A cysteine in a glycine-rich loop, beside a short helix, marks this site on putidaredoxin, a bacterial iron-sulfur electron carrier. All structures and binding effects described here are computed predictions, not measurements.

The target sequence: MPSAVFELPDGAELVLDVPDDWSLMEAARRDGLEGIVAECGGGAICGTCHVQVDAAWFGRLDPPGMAEQALLEVVPERCPTSRLSCQVIMTPELDGIRLRVPSAQLEM

The starting antibody Fv: VH: QVQLVQSGAEVRKPGASVKVSCKASGDLRRSIAISWVRQAPGQGLEWMGGILLIIDKKNYAQAFQGRVTITANESTSTAYMELSSLRSEDTAIYYCARSESVDLNFGYWGAGTLVTVSS VL: DIQMTQSPSTLSASIGDRVTITCRASEGIGRDLAWYQQKPGKAPKLLIYKARSLQSGAPSRFSGSGSGTDFTLTISSLQPDDFATYYCQQYRYLTLTFGGGTKLEIK

Co-folded model of the target and the binder:
Amino acid sequence: MPSAVFELPDGAELVLDVPDDWSLMEAARRDGLEGIVAECGGGAICGTCHVQVDAAWFGRLDPPGMAEQALLEVVPERCPTSRLSCQVIMTPELDGIRLRVPSAQLEM
Amino acid sequence: QVQLVQSGAEVRKPGASVKVSCKASGDLRRSIAISWVRQAPGQGLEWMGGILLIIDKKNYAQAFQGRVTITANESTSTAYMELSSLRSEDTAIYYCARSESVDLNFGYWGAGTLVTVSS
Amino acid sequence: DIQMTQSPSTLSASIGDRVTITCRASEGIGRDLAWYQQKPGKAPKLLIYKARSLQSGAPSRFSGSGSGTDFTLTISSLQPDDFATYYCQQYRYLTLTFGGGTKLEIK
């Protein structure tokens, strides 16, 4: 089972099992991760699932599409490795991917 | 459950404009995007444009650039599409569609508004 | 714009058949592909998103596959309710584009 490491704002690290073909957001919602808001679960507003991808992993991801790029312009704590976690799909090559959860998400 | 209720059928002459409304039964802010897709009789689906609601960003298909205006009023939970300089080829059913993800696939559709352009 | 080419344009099949419909993108779109079902006089209905994910409420006999440029919608055992027109749609790039449709008819 592939896994992802989520660093919370307080510095704690959570390791979540993420099945292949799941988004990181789906796994975070399944496990009740604080800081990833429910709005993106299969039909929710995705601007509330912002994560900062670790630099060592960021380059392995496909670039964000146009809608994701537009929403990323307005998320709190945007950084150069910002992504929406609903857009990061687990593959065996991403096993062990590391991310930081921002202290705030876009308020809807 | 979100329902999208569209305004009624319209008849227009060539050169006129038409404005179609799309009212969401719930809070429109729960939508990432509202798009307009048309279907001429016996033809396929054609995306006209859409609006990313959070940042009020509008995108239009090149074929409609300059003729289509898409707006939304969040206080009334209503999106609008206005098509100007109508031609007989614009006769179609016009659908509004809603995406709740940055993946711009559409899980909710209005029932469509028939617009007939006849001389 | 990304051209989406569906084949076949019309398909005749019998109840119980395994049916396959294909969709090809003119450029790589990753997995940013959706499949819709449309019955006459009705709005399209989302069946598959992200190339392979079954939409809530869609029957499990529908499945999607593919990535990049080549995609397939499969109906494992055709039912009477499945006679409709099917469209693929890419959502990787603006302008959003649909395939030309595949009309599935009873044989």
């Amino acid at each position: 089972m592939p896994s992802a490491v989520f660093e919370l704002p307080d510095g704690a690290e959570l390791v979540l099992d993420v099945p292949d073909d799941w988004s990181l957001m789906e796994a975070a919602r399944r496990d009740g991760l604080e800081g990833i808001v429910a709005e993106c679960g299969g039909g929710a507003i995705c601007g509330t699932c912002h994560v900062q991808v670790d630099a060592a992993w960021f380059g392995r991801l496909d670039p964000p599409g146009m809608a994701e790029q537009a929403l990323l312009e307005v998320v709190p704590e945007r950084c150069p490795t910002s992504r929406l976690s609903c857009q990061v799909i687990m593959t065996p090559e991403l096993d062990g991917i590391r991310l930081r959860v921002p202290s705030a998400q876009l308020e809807m | 459950q979100v329902q999208l209720v569209q305004s009624g059928a319209e008849v227009r002459k060539p050169g006129a404009s038409v404005k179609v409304s799309c009212k969401a039964s719930g809070d429109l802010r729960r939508s990432i995007a509202i798009s307009w897709v048309r279907q001429a009789p016996g033809q396929g689906l054609e995306w006209m444009g859409g609006i990313l609601l959070i940042i009020d960003k509008k995108n239009y298909a090149q074929a409609f650039q300059g003729r289509v205006t898409i707006t939304a009023n969040e206080s009334t939970s209503t999106a609008y599409m206005e098509l100007s300089s109508l031609r007989s080829e614009d006769t179609a059913i016009y659908y509004c569609a809603r995406s709740e993800s940055v993946d711009l696939n559409f899980g909710y559709w209005g029932a469509g508004t028939l617009v007939t352009v006849s001389s | 714009d990304i051209q989406m080419t569906q084949s076949p344009s019309t398909l005749s099949a019998s109840i119980g058949d395994r049916v396959t419909i294909t969709c090809r993108a003119s450029e790589g779109i990753g997995r940013d592909l959706a499949w819709y079902q449309q019955k006459p006089g009705k709005a399209p209905k989302l069946l598959i998103y992200k190339a392979r994910s079954l939409q809530s409420g869609a029957p499990s006999r529908f499945s999607g596959s593919g990535s990049g440029t080549d995609f397939t919608l499969t109906i494992s055992s055709l039912q009477p309710d499945d006679f409709a027109t099917y469209y693929c749609q890419q959502y990787r790039y603006l302008t959003l584009t649909f395939g030309g449709g595949t009309k599935l008819e009873i044989k």

Binder residues are labelled HC (heavy chain) or LC (light chain) and numbered sequentially along each chain; unlabelled residues belong to the target. Each step modifies the current lead, initially the starting design, and is judged against it.

For asparagine in place of HC Arg30 and serine in place of HC Val102, the model expects binding to fall. The arginine only grazes Glu39, whereas the valine nestles among Ala67, Glu68, Leu71, Leu84 and Gln87. The variant has no reliable placement, but a small polar serine plausibly underfills this largely nonpolar pocket.

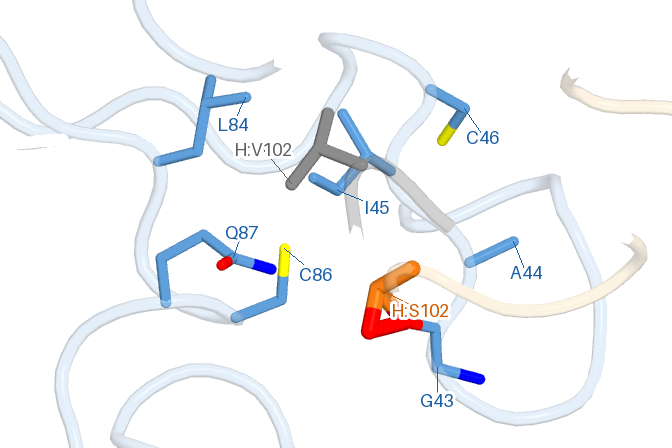
Serine in place of HC Val102 near Cys46, Leu84 and Gln87, with the old side chain gray, the new orange and target residues blue. In every panel, a dashed line is a polar contact in that particular model; the discussion ignores those that don't recur across predictions.

With leucine in place of HC Ile55 and asparagine in place of LC Gly30, the binder is predicted to bind better. Leucine keeps the helix contacts at Ala70 and Val74 and adds Leu71, while asparagine brushes Asp62, which glycine did not steadily reach. Either could help, and both enter the lead.

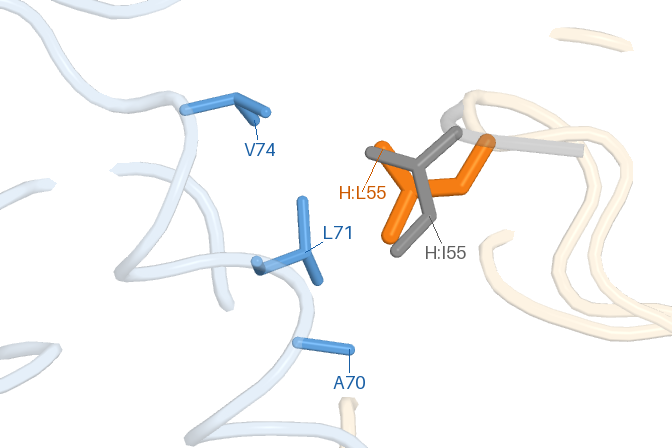
Leucine in place of HC Ile55, beside Ala70, Leu71 and Val74.

Introducing tryptophan in place of HC Glu100 and methionine in place of HC Val102 sharply decreases predicted affinity. The glutamate lightly touches Ile45 and Cys46, next to the valine's pocket. No dependable complex emerges, perhaps because the larger side chains crowd this space.

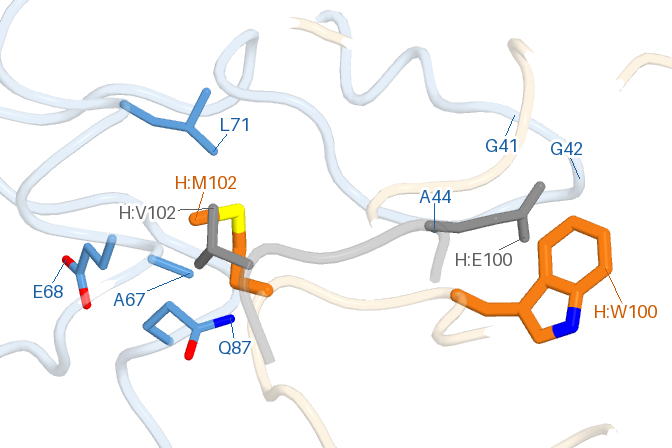
Methionine in place of HC Val102 and tryptophan in place of HC Glu100, near Ala44, Leu71 and Gln87.

For glutamate in place of HC Arg29 and asparagine in place of HC Asp103, expected binding falls. Glutamate loses the arginine's faint contact with Ile45 and Met108. Asparagine still hydrogen-bonds to Gln87, though a neutral partner may hold it less firmly. The contacts do not settle the cause.

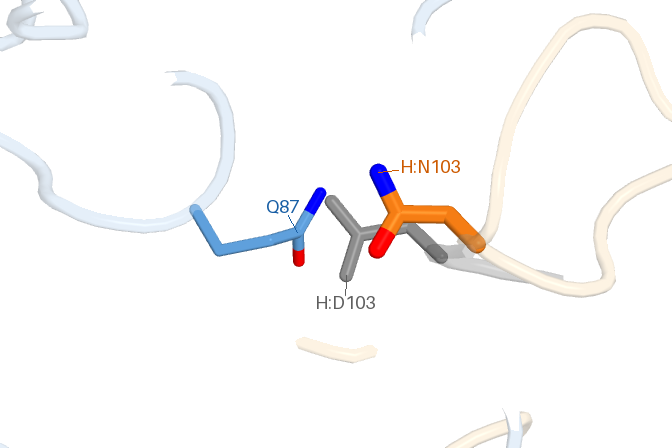
Asparagine in place of HC Asp103, beside Gln87.

If threonine stands in place of HC Ile54 and asparagine in place of HC Ser101, modelled binding is far worse. The isoleucine lies against Leu71, Leu106 and Met108, while the serine just reaches Cys46 and Gln87. The variant cannot be placed with confidence; a smaller, polar residue on that greasy patch is a likely liability.

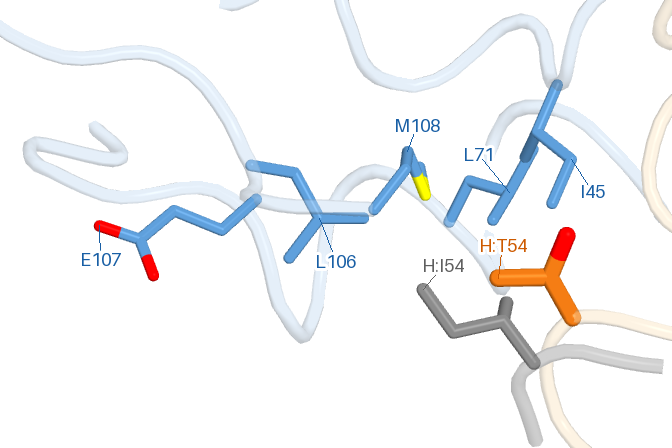
Threonine in place of HC Ile54, near Leu71, Leu106 and Met108.

Introducing phenylalanine in place of HC Ile32 and threonine in place of LC Leu94 increases predicted affinity. Phenylalanine gives up Ile45 without finding a steady partner, and threonine stays against Met66. The benefit may be indirect: HC Val102 gains Cys46, LC Arg31 forms a salt bridge with Asp62, and LC Lys50 hydrogen-bonds to Gln87. Both replacements carry forward.

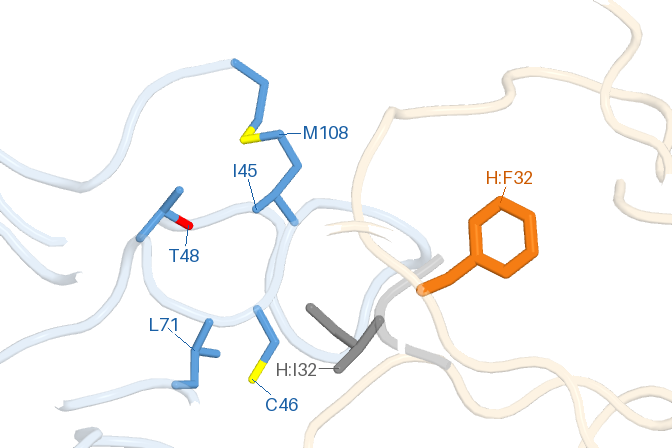
Phenylalanine in place of HC Ile32, near Ile45, Cys46 and Leu71.

For valine in place of HC Leu55 and tryptophan in place of LC Tyr93, the model expects binding to hold. Valine covers the same helix residues, and tryptophan still rests on Met66, suggesting some freedom of size at both positions. Elsewhere, gains and losses appear to cancel, with LC Arg31 trading Asp62 for Asp21. The lead stays.

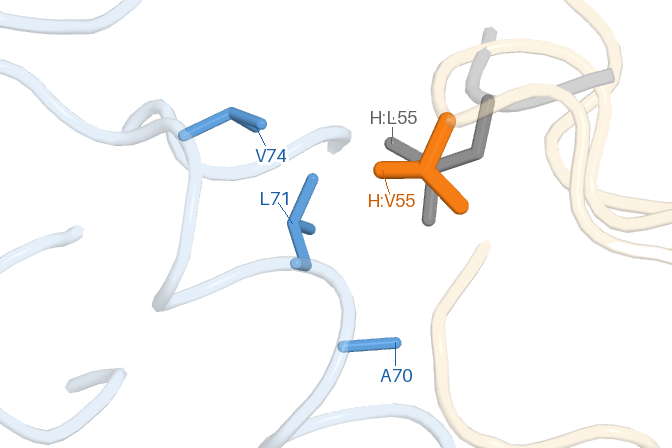
Valine in place of HC Leu55, beside Ala70, Leu71 and Val74.

With isoleucine in place of HC Val102 and leucine in place of LC Arg92, the binder is predicted to bind worse. Isoleucine gains Cys86 but loses Ala67, hinting at a shifted fit. Leucine keeps the backbone hydrogen bond with Met66 but drops the arginine's contact with Gly65 and its bonds to the Pro63 and Pro64 backbone. The salt bridge to Asp62 also goes.

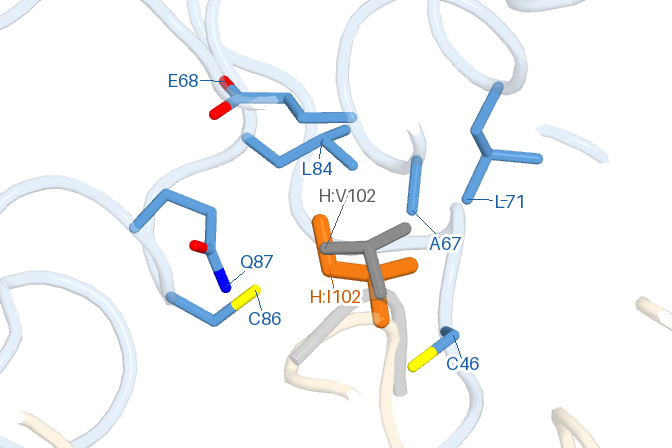
Isoleucine in place of HC Val102, among Cys46, Ala67, Leu71, Leu84 and Cys86.

Introducing tyrosine in place of LC Arg92 and phenylalanine in place of LC Tyr93 leaves predicted affinity about the same, and the lead unchanged. Tyrosine retains Gly65 and the Met66 backbone bond, and phenylalanine still meets Met66. The lost bonds to the prolines seem dispensable, which casts suspicion on the previous step's isoleucine.

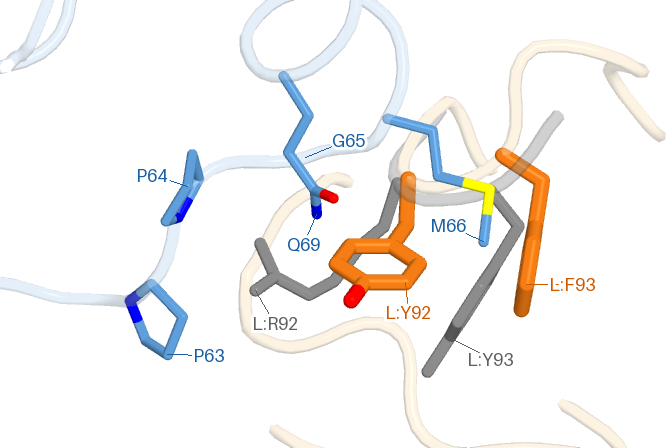
Tyrosine in place of LC Arg92 and phenylalanine in place of LC Tyr93, along Pro63, Gly65 and Met66.

For glutamine in place of HC Arg98 and aspartate in place of HC Ser101, expected binding holds roughly level. Neither residue at HC 98 steadily touches the target, and aspartate meets Cys46 as serine does. HC Val102 loses Cys46 and LC Arg31 loses Asp62 at no evident net cost. Neither replacement is kept.

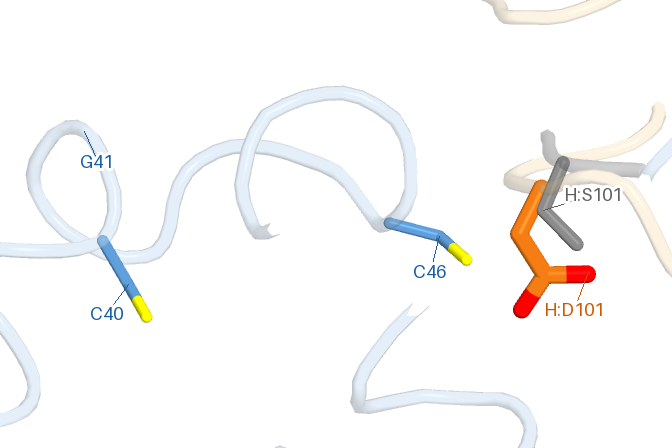
Aspartate in place of HC Ser101, near Cys40, Gly41 and Cys46.

If tryptophan stands in place of HC Val102 and lysine in place of LC Arg92, modelled binding is far worse. No trustworthy arrangement is found. Lysine preserves the charge at a position that has already accepted tyrosine, so the likelier problem is a bulky indole in the valine's pocket.

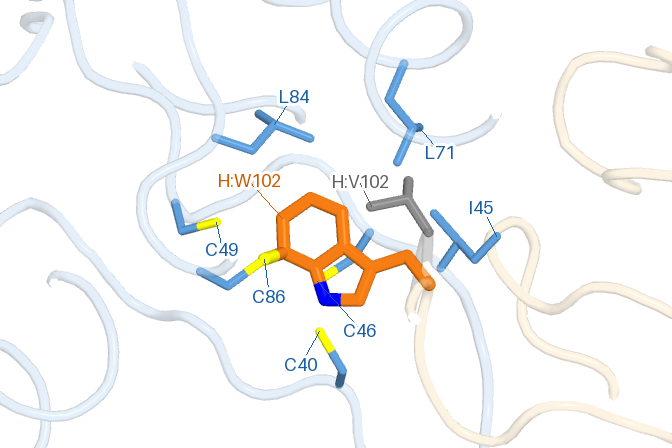
Tryptophan in place of HC Val102, near Cys46, Leu71 and Leu84.

Introducing asparagine in place of HC Arg30 and isoleucine in place of HC Leu55 leaves predicted affinity essentially unchanged. Asparagine skims Ile45 as arginine does, while isoleucine gives up Leu71. The lead stays, but the result suggests that serine caused the first step's decline and that leucine is not essential here.

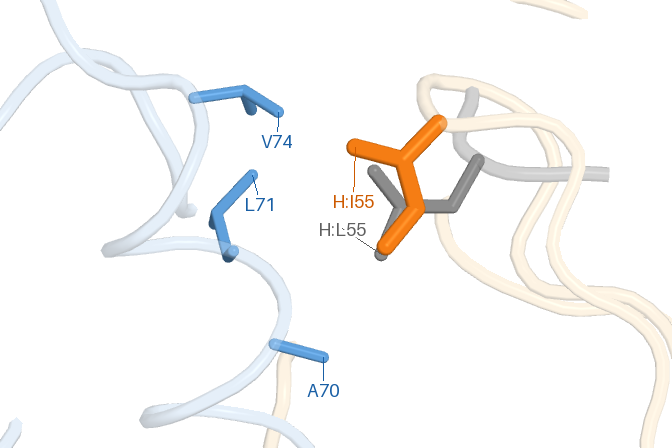
Isoleucine in place of HC Leu55, beside Ala70, Leu71 and Val74.

For isoleucine in place of HC Ser101 and glutamate in place of LC Arg92, the model expects binding to hold. Isoleucine contacts Gly47 rather than Cys46. Glutamate keeps only the Met66 backbone bond, so even reversed charge seems tolerable, presumably because that bond needs no particular side chain. The lead stands.

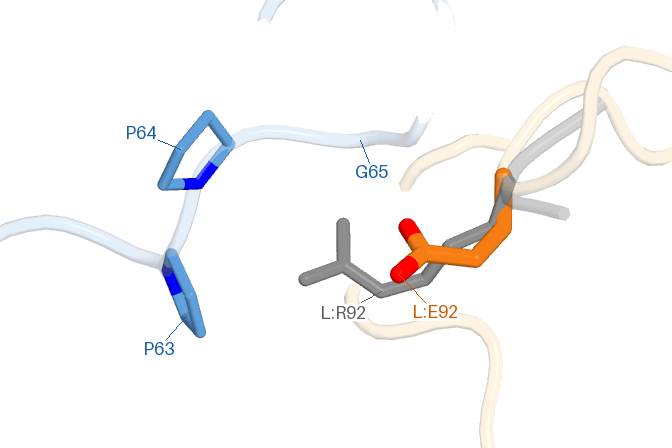
Glutamate in place of LC Arg92, near Pro63, Pro64 and Gly65.

With leucine in place of LC Asp32 and glutamine in place of LC Arg92, the binder is predicted to bind better. Leucine grazes Gly65 as aspartate does, and glutamine retains only the Met66 backbone bond. Removing two charges may ease close approach: LC Asn30 settles against Pro63, LC Thr94 against Ala67 and HC Arg30 against Cys40, although HC Ser101 leaves Cys46. Both replacements join the lead.

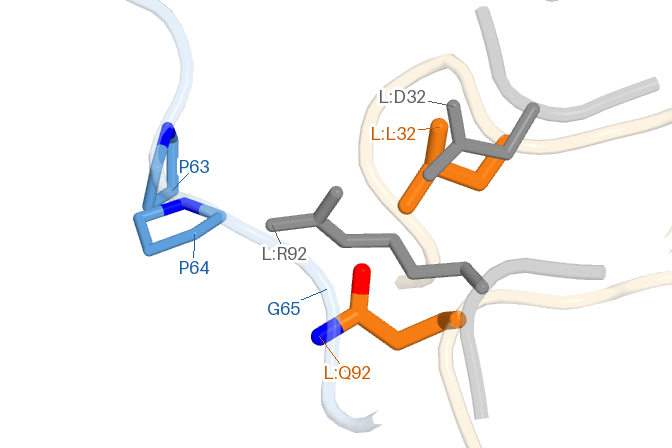
Glutamine in place of LC Arg92 and leucine in place of LC Asp32, near Pro63, Pro64 and Gly65.

Introducing valine in place of HC Ser31 and aspartate in place of HC Gly107 makes little difference to predicted affinity. Neither position has a lasting target contact before or after, and neither replacement is kept.

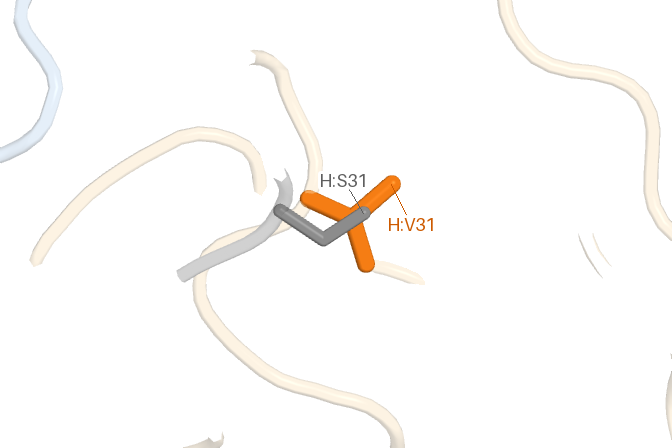
Valine in place of HC Ser31, with no target residue close enough to draw.

The best design is the current lead, carrying HC Phe32 and Leu55 with LC Asn30, Leu32, Gln92 and Thr94. Its interface is confidently modelled, and it is predicted to bind far better than the start.

Its sequence: VH: QVQLVQSGAEVRKPGASVKVSCKASGDLRRSFAISWVRQAPGQGLEWMGGILLILDKKNYAQAFQGRVTITANESTSTAYMELSSLRSEDTAIYYCARSESVDLNFGYWGAGTLVTVSS VL: DIQMTQSPSTLSASIGDRVTITCRASEGINRLLAWYQQKPGKAPKLLIYKARSLQSGAPSRFSGSGSGTDFTLTISSLQPDDFATYYCQQYQYTTLTFGGGTKLEIK

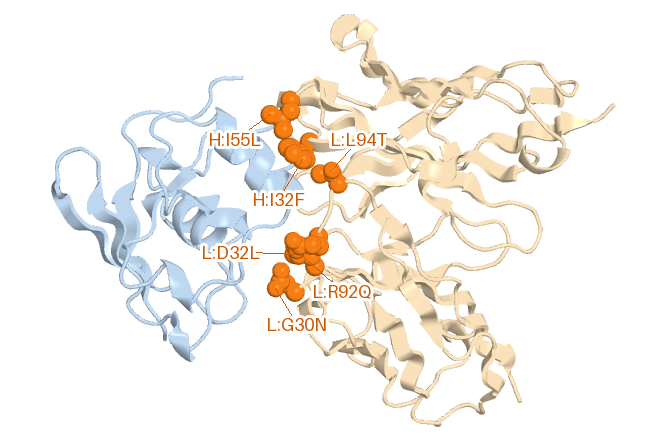
The final complex, with the target pale blue, the binder pale orange and side chains that differ from the start as orange spheres.

The predictions favor a compact nonpolar anchor, HC Val102, among Cys46, Ala67, Glu68, Leu71, Leu84 and Gln87. Around it, they favor aliphatic side chains at HC 54 against Met108 and at HC 55 along Ala70, Leu71 and Val74, with HC Phe32 finally resting on Cys46. Met66 suits an aromatic ring at LC 93, threonine at LC 94 and a backbone bond from LC 92, where glutamine accompanies LC Leu32 in the best design. Polar contacts complete the site: HC Asp103 and LC Lys50 meet Gln87, and LC Arg31 pairs with Asp62.

The predictions argue against resizing HC Val102, making HC Ile54 polar, adding bulk at HC Glu100, or combining an acidic HC 29 with a neutral HC 103. Every replacement came with a partner, so these individual preferences remain inferences.